Student: The target is a MIP18 family-like domain-containing protein from Pseudomonadota.

Target sequence: MVERPPIETLREGVVTALRSVYDPEIPVDVYELGLIYEVEVDEEGFVDVLMTLTSPACPVAGQMPIMIKAAVEQVRGVEAAEVELTWDPPWSQDRMSESARLQLGFM

Starting minibinder: SRYLLRRFLKELHRGFRFAVFRIYYKALRNGASDEELRVLEEAHEVISSDDEEAFDIIIDKAKEVLPEDVADFIAEGFNAIRRVLRLLR

A model of the two together, with the target as the first chain:
Amino acid sequence: MVERPPIETLREGVVTALRSVYDPEIPVDVYELGLIYEVEVDEEGFVDVLMTLTSPACPVAGQMPIMIKAAVEQVRGVEAAEVELTWDPPWSQDRMSESARLQLGFM
Amino acid sequence: SRYLLRRFLKELHRGFRFAVFRIYYKALRNGASDEELRVLEEAHEVISSDDEEAFDIIIDKAKEVLPEDVADFIAEGFNAIRRVLRLLR
């Protein structure tokens, strides 16, 4: 019964949710790490997230898309989300935000 | 160029998967049969396989099980991918 927010508000909510999900090995959220390659949101509240992982050998690789899907689907106005893993291009440290690199350098 | 065609293929894969995902979710919400949902799941799974035999199997199943407009959309999507695959050979 609640009216769906505009696409830009939905997208902002999705980005906020992504910032709540942390890599299991690196104490930085997946968005700041640069693991999120694309986020598509449509007018009906469907979301498509294209992402990668820091390593294809990560033992929890299967859990990350599930966690991200769950977090995104909690956002008000999101009807459903799907999350796709890609390894092309592979992740590199250059994809981290400047603040994330500074944060990790102080550890 | 082959680079541009490969980029276009990736965009086709992703766009078509997302469209089938939306169709599946709406079908589920509207009480579609298990058979209809299974065909949509199979379609979604094989999109990026680039396996033309799998495409033909799913197109045939879609025409048999799904509403005509949905089956036509599924067939058009797989045939668009097939056309790009053949240009890349």

Tutor: All structures and outcomes here come from computational predictions of the interface, not from measurements.

Student: In the binder's first helix, Arg17 forms a salt bridge with target Glu84, and Phe18 rests against target Phe46, Val47 and Asp48. How would a mutant with Arg17His and Phe18Lys fare?

Tutor: Its predicted binding is far worse than that of the start, which remains our template, the design we build on. No reliable bound arrangement emerges. Histidine is mostly neutral and lysine lacks a ring, so lost charge pairing, lost packing or both could be responsible.

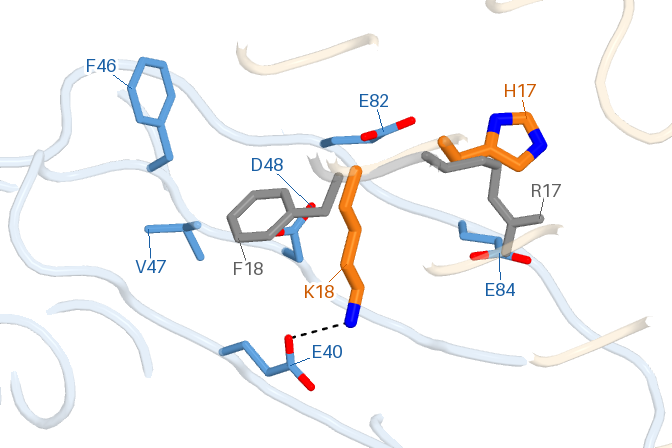
Phe18Lys and Arg17His near target Phe46, Asp48 and Glu84, with old side chains gray, new ones orange and target residues blue. These views use one predicted model apiece and draw its polar contacts as dashes; the discussion ignores those that don't recur across predictions.

Student: Binder Arg14, on the same helix, pairs with target Glu38 and Asp48 and touches Leu50. Arg14Lys with Phe18Trp: keep or toss?

Tutor: Toss; predicted binding worsens greatly, and the binder's placement becomes uncertain. Lysine keeps the charge but not arginine's broad hydrogen-bonding tip, while tryptophan may be too bulky. Either could be at fault.

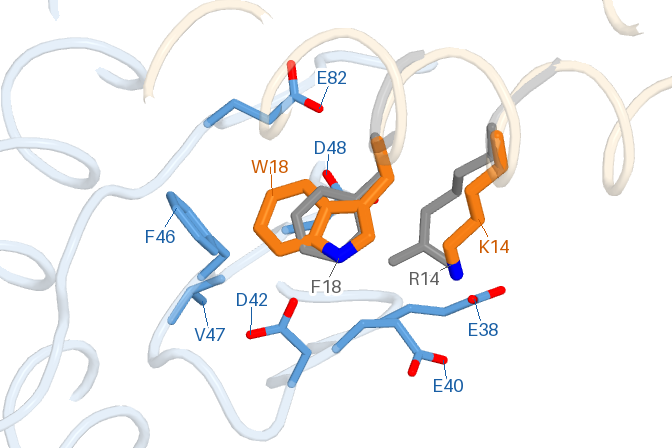
Arg14Lys and Phe18Trp overlaid on the template's pose, near target Glu38, Phe46 and Asp48.

Student: Farther along, binder Tyr25 lies against target Phe46, Glu79 and Ala80 and hydrogen-bonds to the Glu79 backbone. Suppose Arg14Asn and Tyr25Leu are introduced. What happens?

Tutor: Binding is expected to weaken sharply, with no convincing complex. Asparagine cannot form salt bridges and leucine has no hydroxyl, so both ends of the contact strip may loosen.

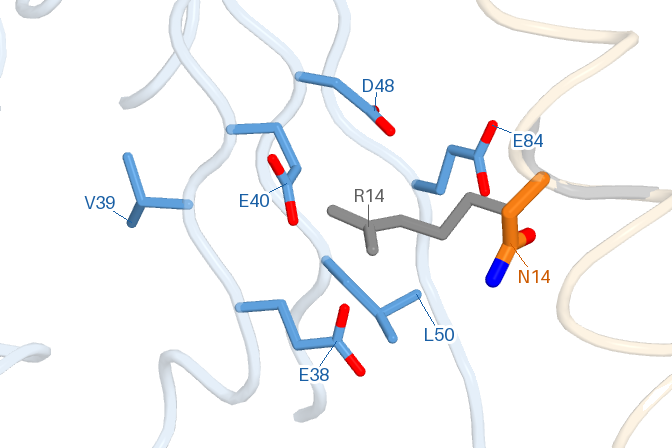
Arg14Asn overlaid on the template's pose, near target Glu38, Asp48 and Leu50.

Student: How does Arg17Tyr alone, replacing the partner of target Glu84, alter recognition?

Tutor: Predicted recognition becomes much worse, leaving no trustworthy contacts to inspect. This single swap suggests that a positive charge matters beside Glu84, although the rigid ring might also fit poorly.

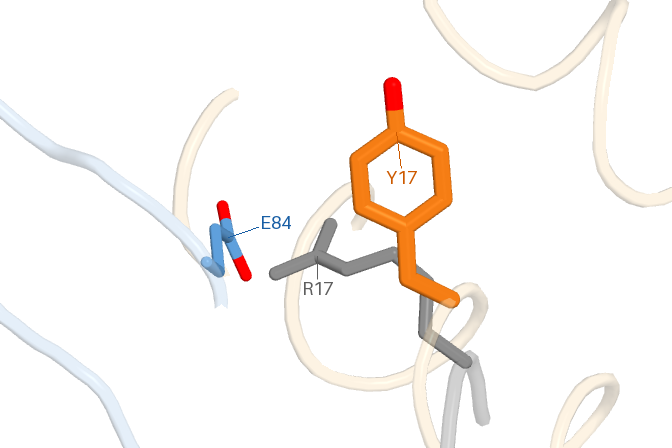
Arg17Tyr beside target Glu84.

Student: Binder Glu11 in helix 1 and Ala54 in helix 3 make no lasting target contact. Which way does affinity move with Glu11Arg and Ala54Leu?

Tutor: Upward, in the prediction, and this mutant becomes the template. Neither new residue steadily touches the target, but binder Arg14 gains a salt bridge to target Glu84 while losing its packing against Glu38. Replacing an acid with a base may suit this acidic surface, and leucine could stabilise the binder, but their effects cannot be separated.

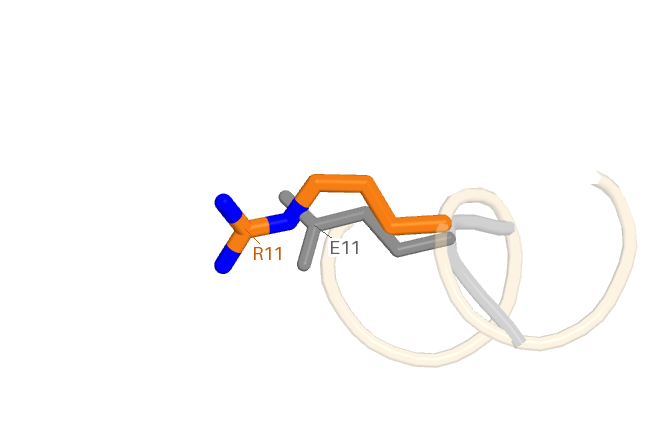
Glu11Arg, with no target residue close enough to draw.

Student: Binder Phe18 now touches target Glu82 as well as Phe46, Val47 and Asp48, while binder Glu45 in helix 2 has no regular target partner. How would Phe18Arg with Glu45Asn compare with the template?

Tutor: It is predicted to bind far worse. Arg18 lies against target Glu40 and forms a salt bridge with Asp48, but the packing with Phe46 and Val47 disappears, and binder Arg14 loses its own bridge to Asp48. The arginines may compete for that acid, though Glu45Asn could contribute too.

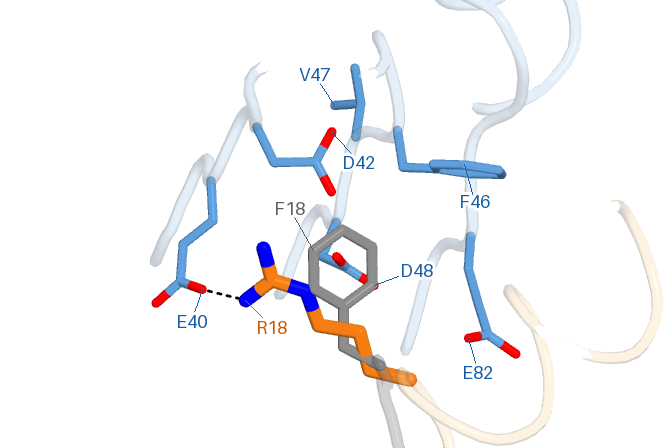
Phe18Arg near target Glu40, Phe46, Val47 and Asp48.

Student: Binder Leu28, in helix 1, has no persistent contact with the target. Keep or toss Leu28Lys?

Tutor: Keep; modelled binding improves, so Lys28 joins the template. It makes no persistent contact either, so direct contacts don't explain the gain. Longer-range attraction to the target's acids is one possibility.

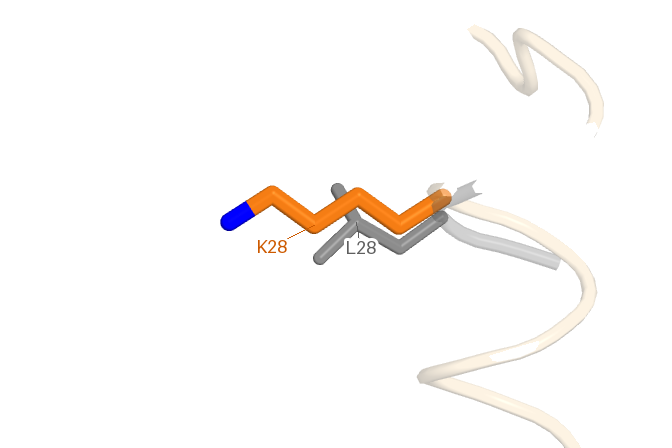
Leu28Lys, with no target residue within drawing range.

Student: In this template, binder Arg11 pairs with target Glu38, and binder His44 in helix 2 hydrogen-bonds to target Glu82. Suppose we introduce Arg11Lys and His44Tyr?

Tutor: Binding is predicted to weaken. Lys11 doesn't sustain the salt bridge, whereas Tyr44 still bonds to Glu82. The missing bridge is a tempting explanation, but this pair cannot tell us which swap is costly.

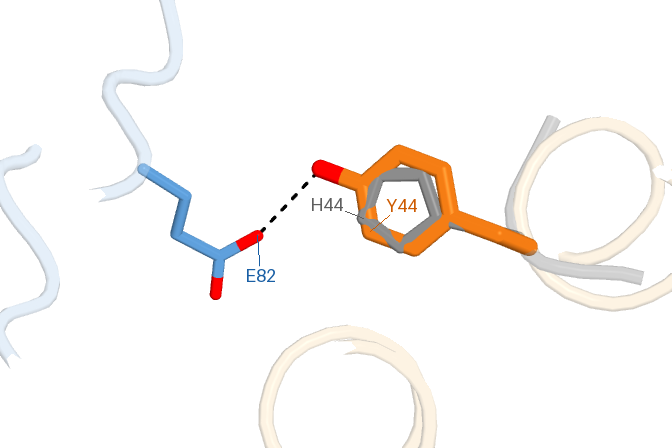
His44Tyr beside target Glu82.

Student: On helix 1, binder Phe21 covers target Ala80, Ala81 and Glu82, and binder Arg29 pairs with target Glu79. What do Phe21Tyr and Arg29Leu do to recognition?

Tutor: It deteriorates greatly in the prediction, with no well-defined docking. Leucine gives up the charge pair, and tyrosine's hydroxyl may be hard to accommodate against the alanines. Neither explanation is isolated here.

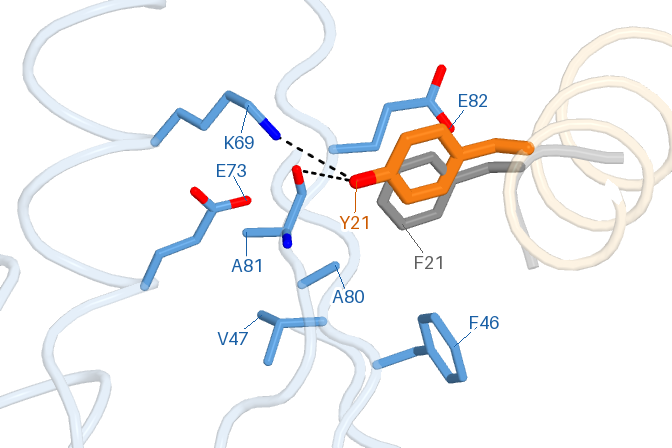
Phe21Tyr near target Phe46, Ala80, Ala81 and Glu82.

Student: Binder Arg14 now bridges to target Glu38, Asp48 and Glu84, and binder Phe18 still covers the patch around target Val47. Where does affinity go with Arg14Val and Phe18Trp?

Tutor: Computed affinity goes steeply downward, and no dependable complex forms. Valine has neither the reach nor the charge for those acids. Tryptophan again accompanies the loss of Arg14, so its own effect is unknown.

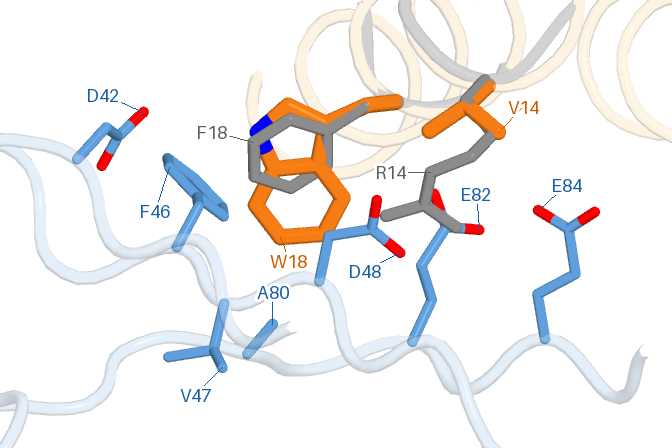
Phe18Trp and Arg14Val overlaid on the template's pose, near target Phe46, Asp48 and Glu84.

Student: Binder Tyr25 offers both ring packing and a hydrogen bond to the backbone of target Glu79. Were the binder to carry Tyr25Phe, how would it fare?

Tutor: Worse than the template, by prediction. The ring still meets target Phe46, Glu79 and Ala80, but the hydrogen bond is gone. Since only the hydroxyl is removed, that bond probably helps hold the helix in place.

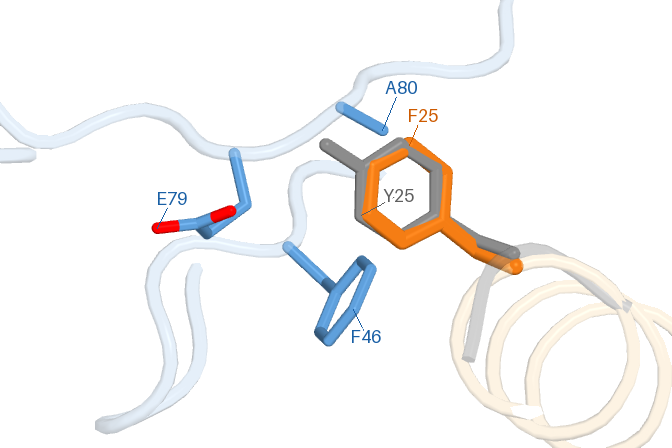
Tyr25Phe beside target Phe46, Glu79 and Ala80.

Student: Binder Arg22, in helix 1, forms a salt bridge with target Asp42 and leans on Phe46. Is Arg22Tyr one to keep or toss?

Tutor: Toss; predicted binding is far poorer, and the binder finds no clear seat. Arginine can pack with its stem while pairing its charged tip. Tyrosine might supply packing, but apparently cannot cover both jobs.

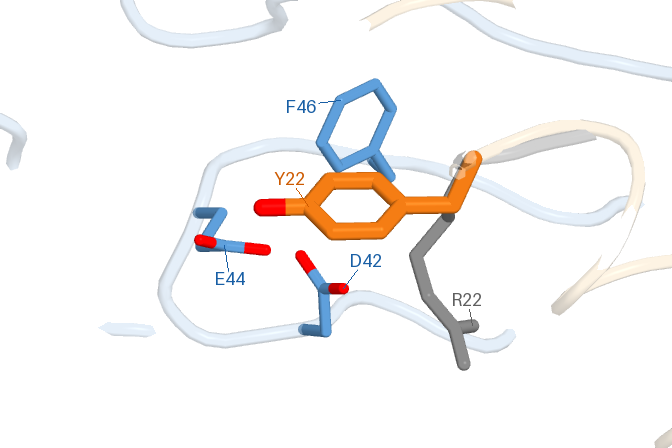
Arg22Tyr overlaid on the template's pose, near target Asp42, Glu44 and Phe46.

Student: Binder Lys26, a turn farther on, pairs with target Glu44 and, like binder Phe18, touches target Phe46. What would happen with Phe18Asn and Lys26Met?

Tutor: Expected binding falls a long way, and the new contacts cannot be assigned. Small, polar asparagine probably covers little of the ring's patch, while methionine keeps a long chain without the charge. Either loss could matter.

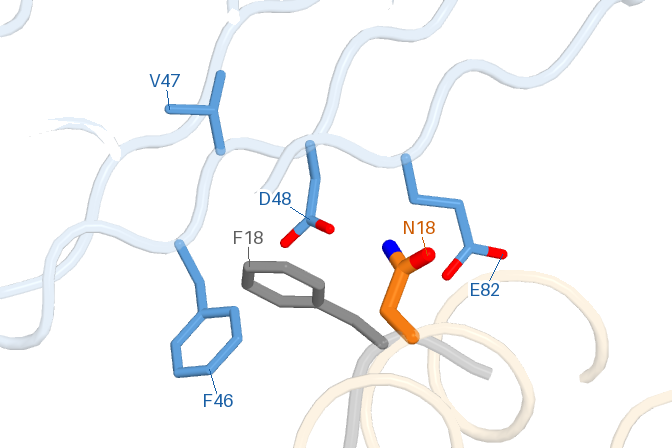
Phe18Asn near target Phe46, Val47, Asp48 and Glu82.

Student: How does recognition change with Arg14Tyr alone, at the position touching target Leu50 and the surrounding acids?

Tutor: Modelled recognition worsens severely, without a credible binding geometry. Here position 14 is isolated. Its flexible, positive side chain seems important among those acids, which fits the earlier paired swaps there.

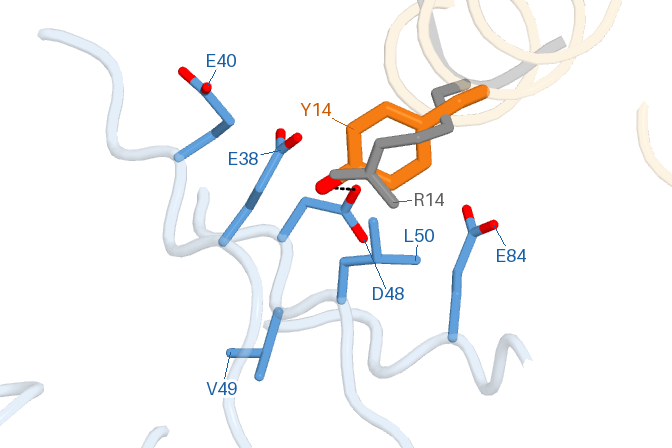
Arg14Tyr near target Glu38, Asp48, Leu50 and Glu84.

Student: Binder Phe73 sits in helix 4 without a stable target contact. Which direction does affinity take with Phe73Tyr?

Tutor: Predicted affinity stays about where it is, and the template retains Phe73. Tyrosine doesn't engage the target either, so the added hydroxyl presumably has little bearing on the interface.

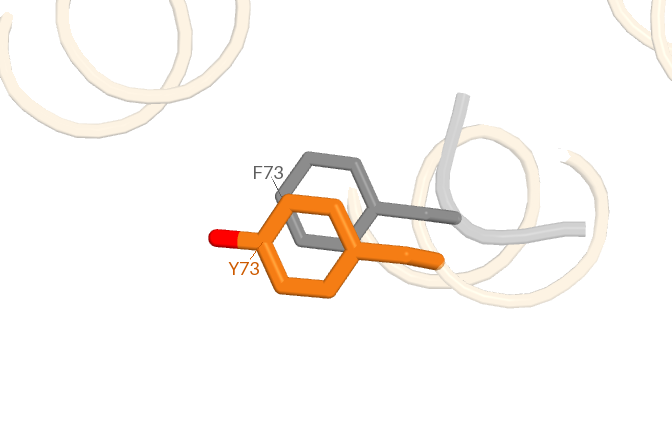
Phe73Tyr, with no target residue near enough to show.

Student: Binder His44 hydrogen-bonds to target Glu82. How would His44Tyr fare by itself?

Tutor: It is expected to bind worse than the template, although Tyr44 preserves the bond. The contacts don't account for this; perhaps the longer side chain fits less comfortably. It also means the earlier decline with Arg11Lys and His44Tyr need not come from position 11.

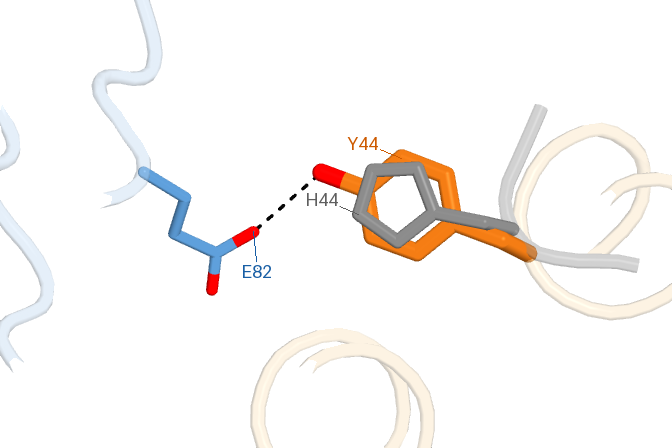
His44Tyr as a single swap, with target Glu82.

Student: The rings of binder Phe21 and Tyr25 together cover the target from Glu79 to Glu82. Phe21Ile with Tyr25Glu: keep or toss?

Tutor: Toss; computed binding drops heavily, and the complex is poorly defined. Both flat packing surfaces vanish, and the new glutamate may repel target Glu79. How the damage divides between the swaps is unclear.

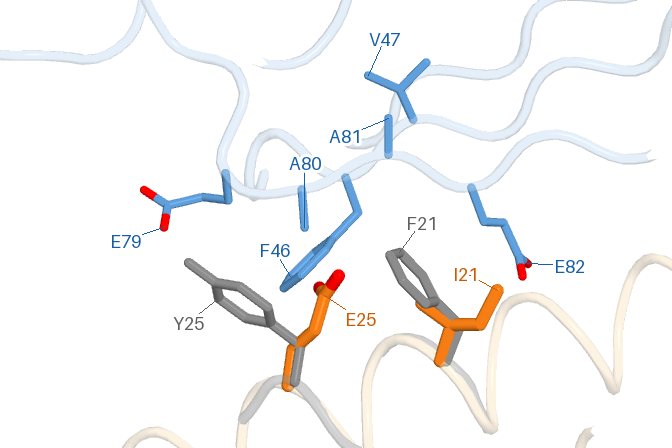
Phe21Ile and Tyr25Glu overlaid on the template's pose, near target Phe46, Glu79, Ala80 and Glu82.

Student: Neither binder His13 in helix 1 nor binder Asp50 in a loop consistently touches the target. Suppose the mutant carries His13Arg and Asp50Leu?

Tutor: Binding is predicted to improve, and both swaps enter the template. Arg13 forms a salt bridge with target Glu84, while the binder's Leu50 has no steady contact. Binder Arg17 adds a bridge to target Glu82 and packing against Glu84, and binder Phe18 reaches target Glu40, though binder Arg11 loses its bridge to target Glu38. The richer charge network is a plausible cause, but removing Asp50's negative charge may also help.

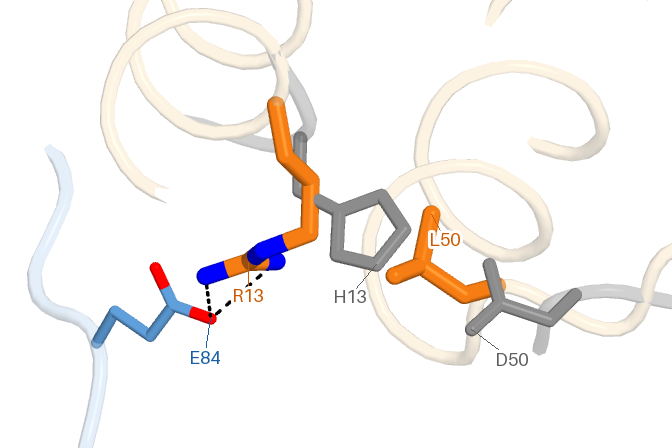
His13Arg and Asp50Leu, shown with target Glu84.

Student: Binder Arg14 still pairs with target Glu38, Asp48 and Glu84, and binder Lys26 meets target Glu44 and Phe46. Which way does affinity move with Arg14Gly and Lys26Asn?

Tutor: Far downward, in the prediction, with no settled placement, so the template stands. Both swaps remove a positive charge facing the target's acids, and glycine may also loosen the helix.

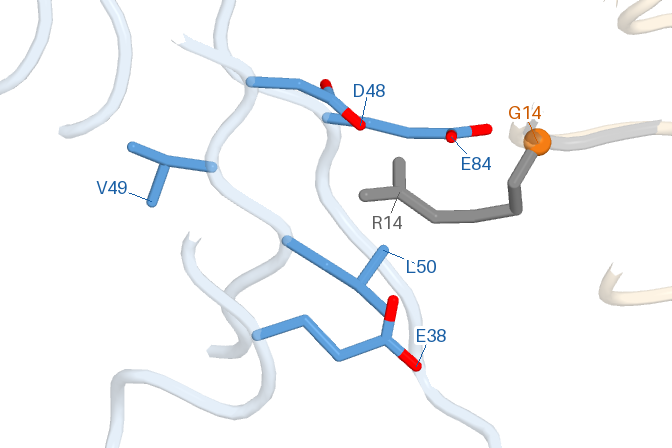
Arg14Gly overlaid on the template's pose, near target Glu38, Asp48, Leu50 and Glu84.

Student: Which design comes out best overall?

Tutor: The one carrying Glu11Arg, His13Arg, Leu28Lys, Asp50Leu and Ala54Leu. It is predicted to bind far better than the start, with a confidently modelled interface.

Final sequence: SRYLLRRFLKRLRRGFRFAVFRIYYKAKRNGASDEELRVLEEAHEVISSLDEELFDIIIDKAKEVLPEDVADFIAEGFNAIRRVLRLLR

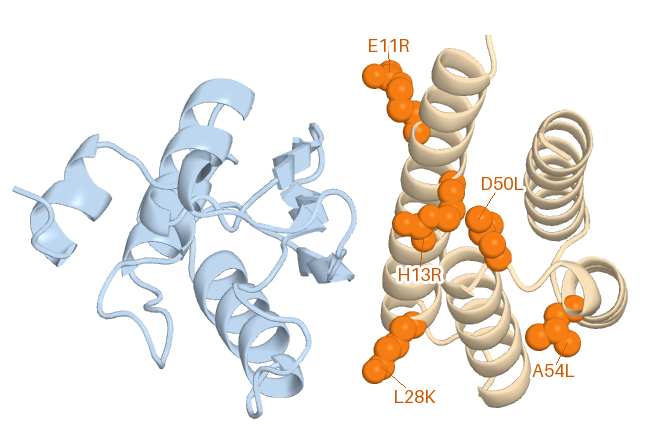
The final complex, with the target pale blue, the binder pale orange and side chains that differ from the start as orange spheres.

Student: So what does this target want from a binder?

Tutor: The predictions favor a helix that lays aromatic rings on the target's strands and surrounds them with positive charge. Binder Phe18 covers target Phe46 to Asp48, binder Phe21 covers target Ala80 to Glu82, and binder Tyr25 adds packing and a hydroxyl for the backbone of target Glu79. The evidence for positions 18 and 21 comes only from paired swaps.

Around the rings, long basic side chains are favored: binder Arg14 for target Glu38, Asp48 and Glu84, binder Arg17 for target Glu82 and Glu84, and binder Arg22 for target Asp42. Binder Arg13, Lys26 and Arg29 extend the network to target Glu84, Glu44 and Glu79 respectively. At binder position 44, histidine is preferred to tyrosine.

The predictions argue against replacing the arginines at 14, 17 or 22, trading the rings for charged or small residues, or dropping Tyr25's hydroxyl. Every predicted gain leaves that core intact and makes the binder's net charge more positive through positions that previously lacked a steady target contact.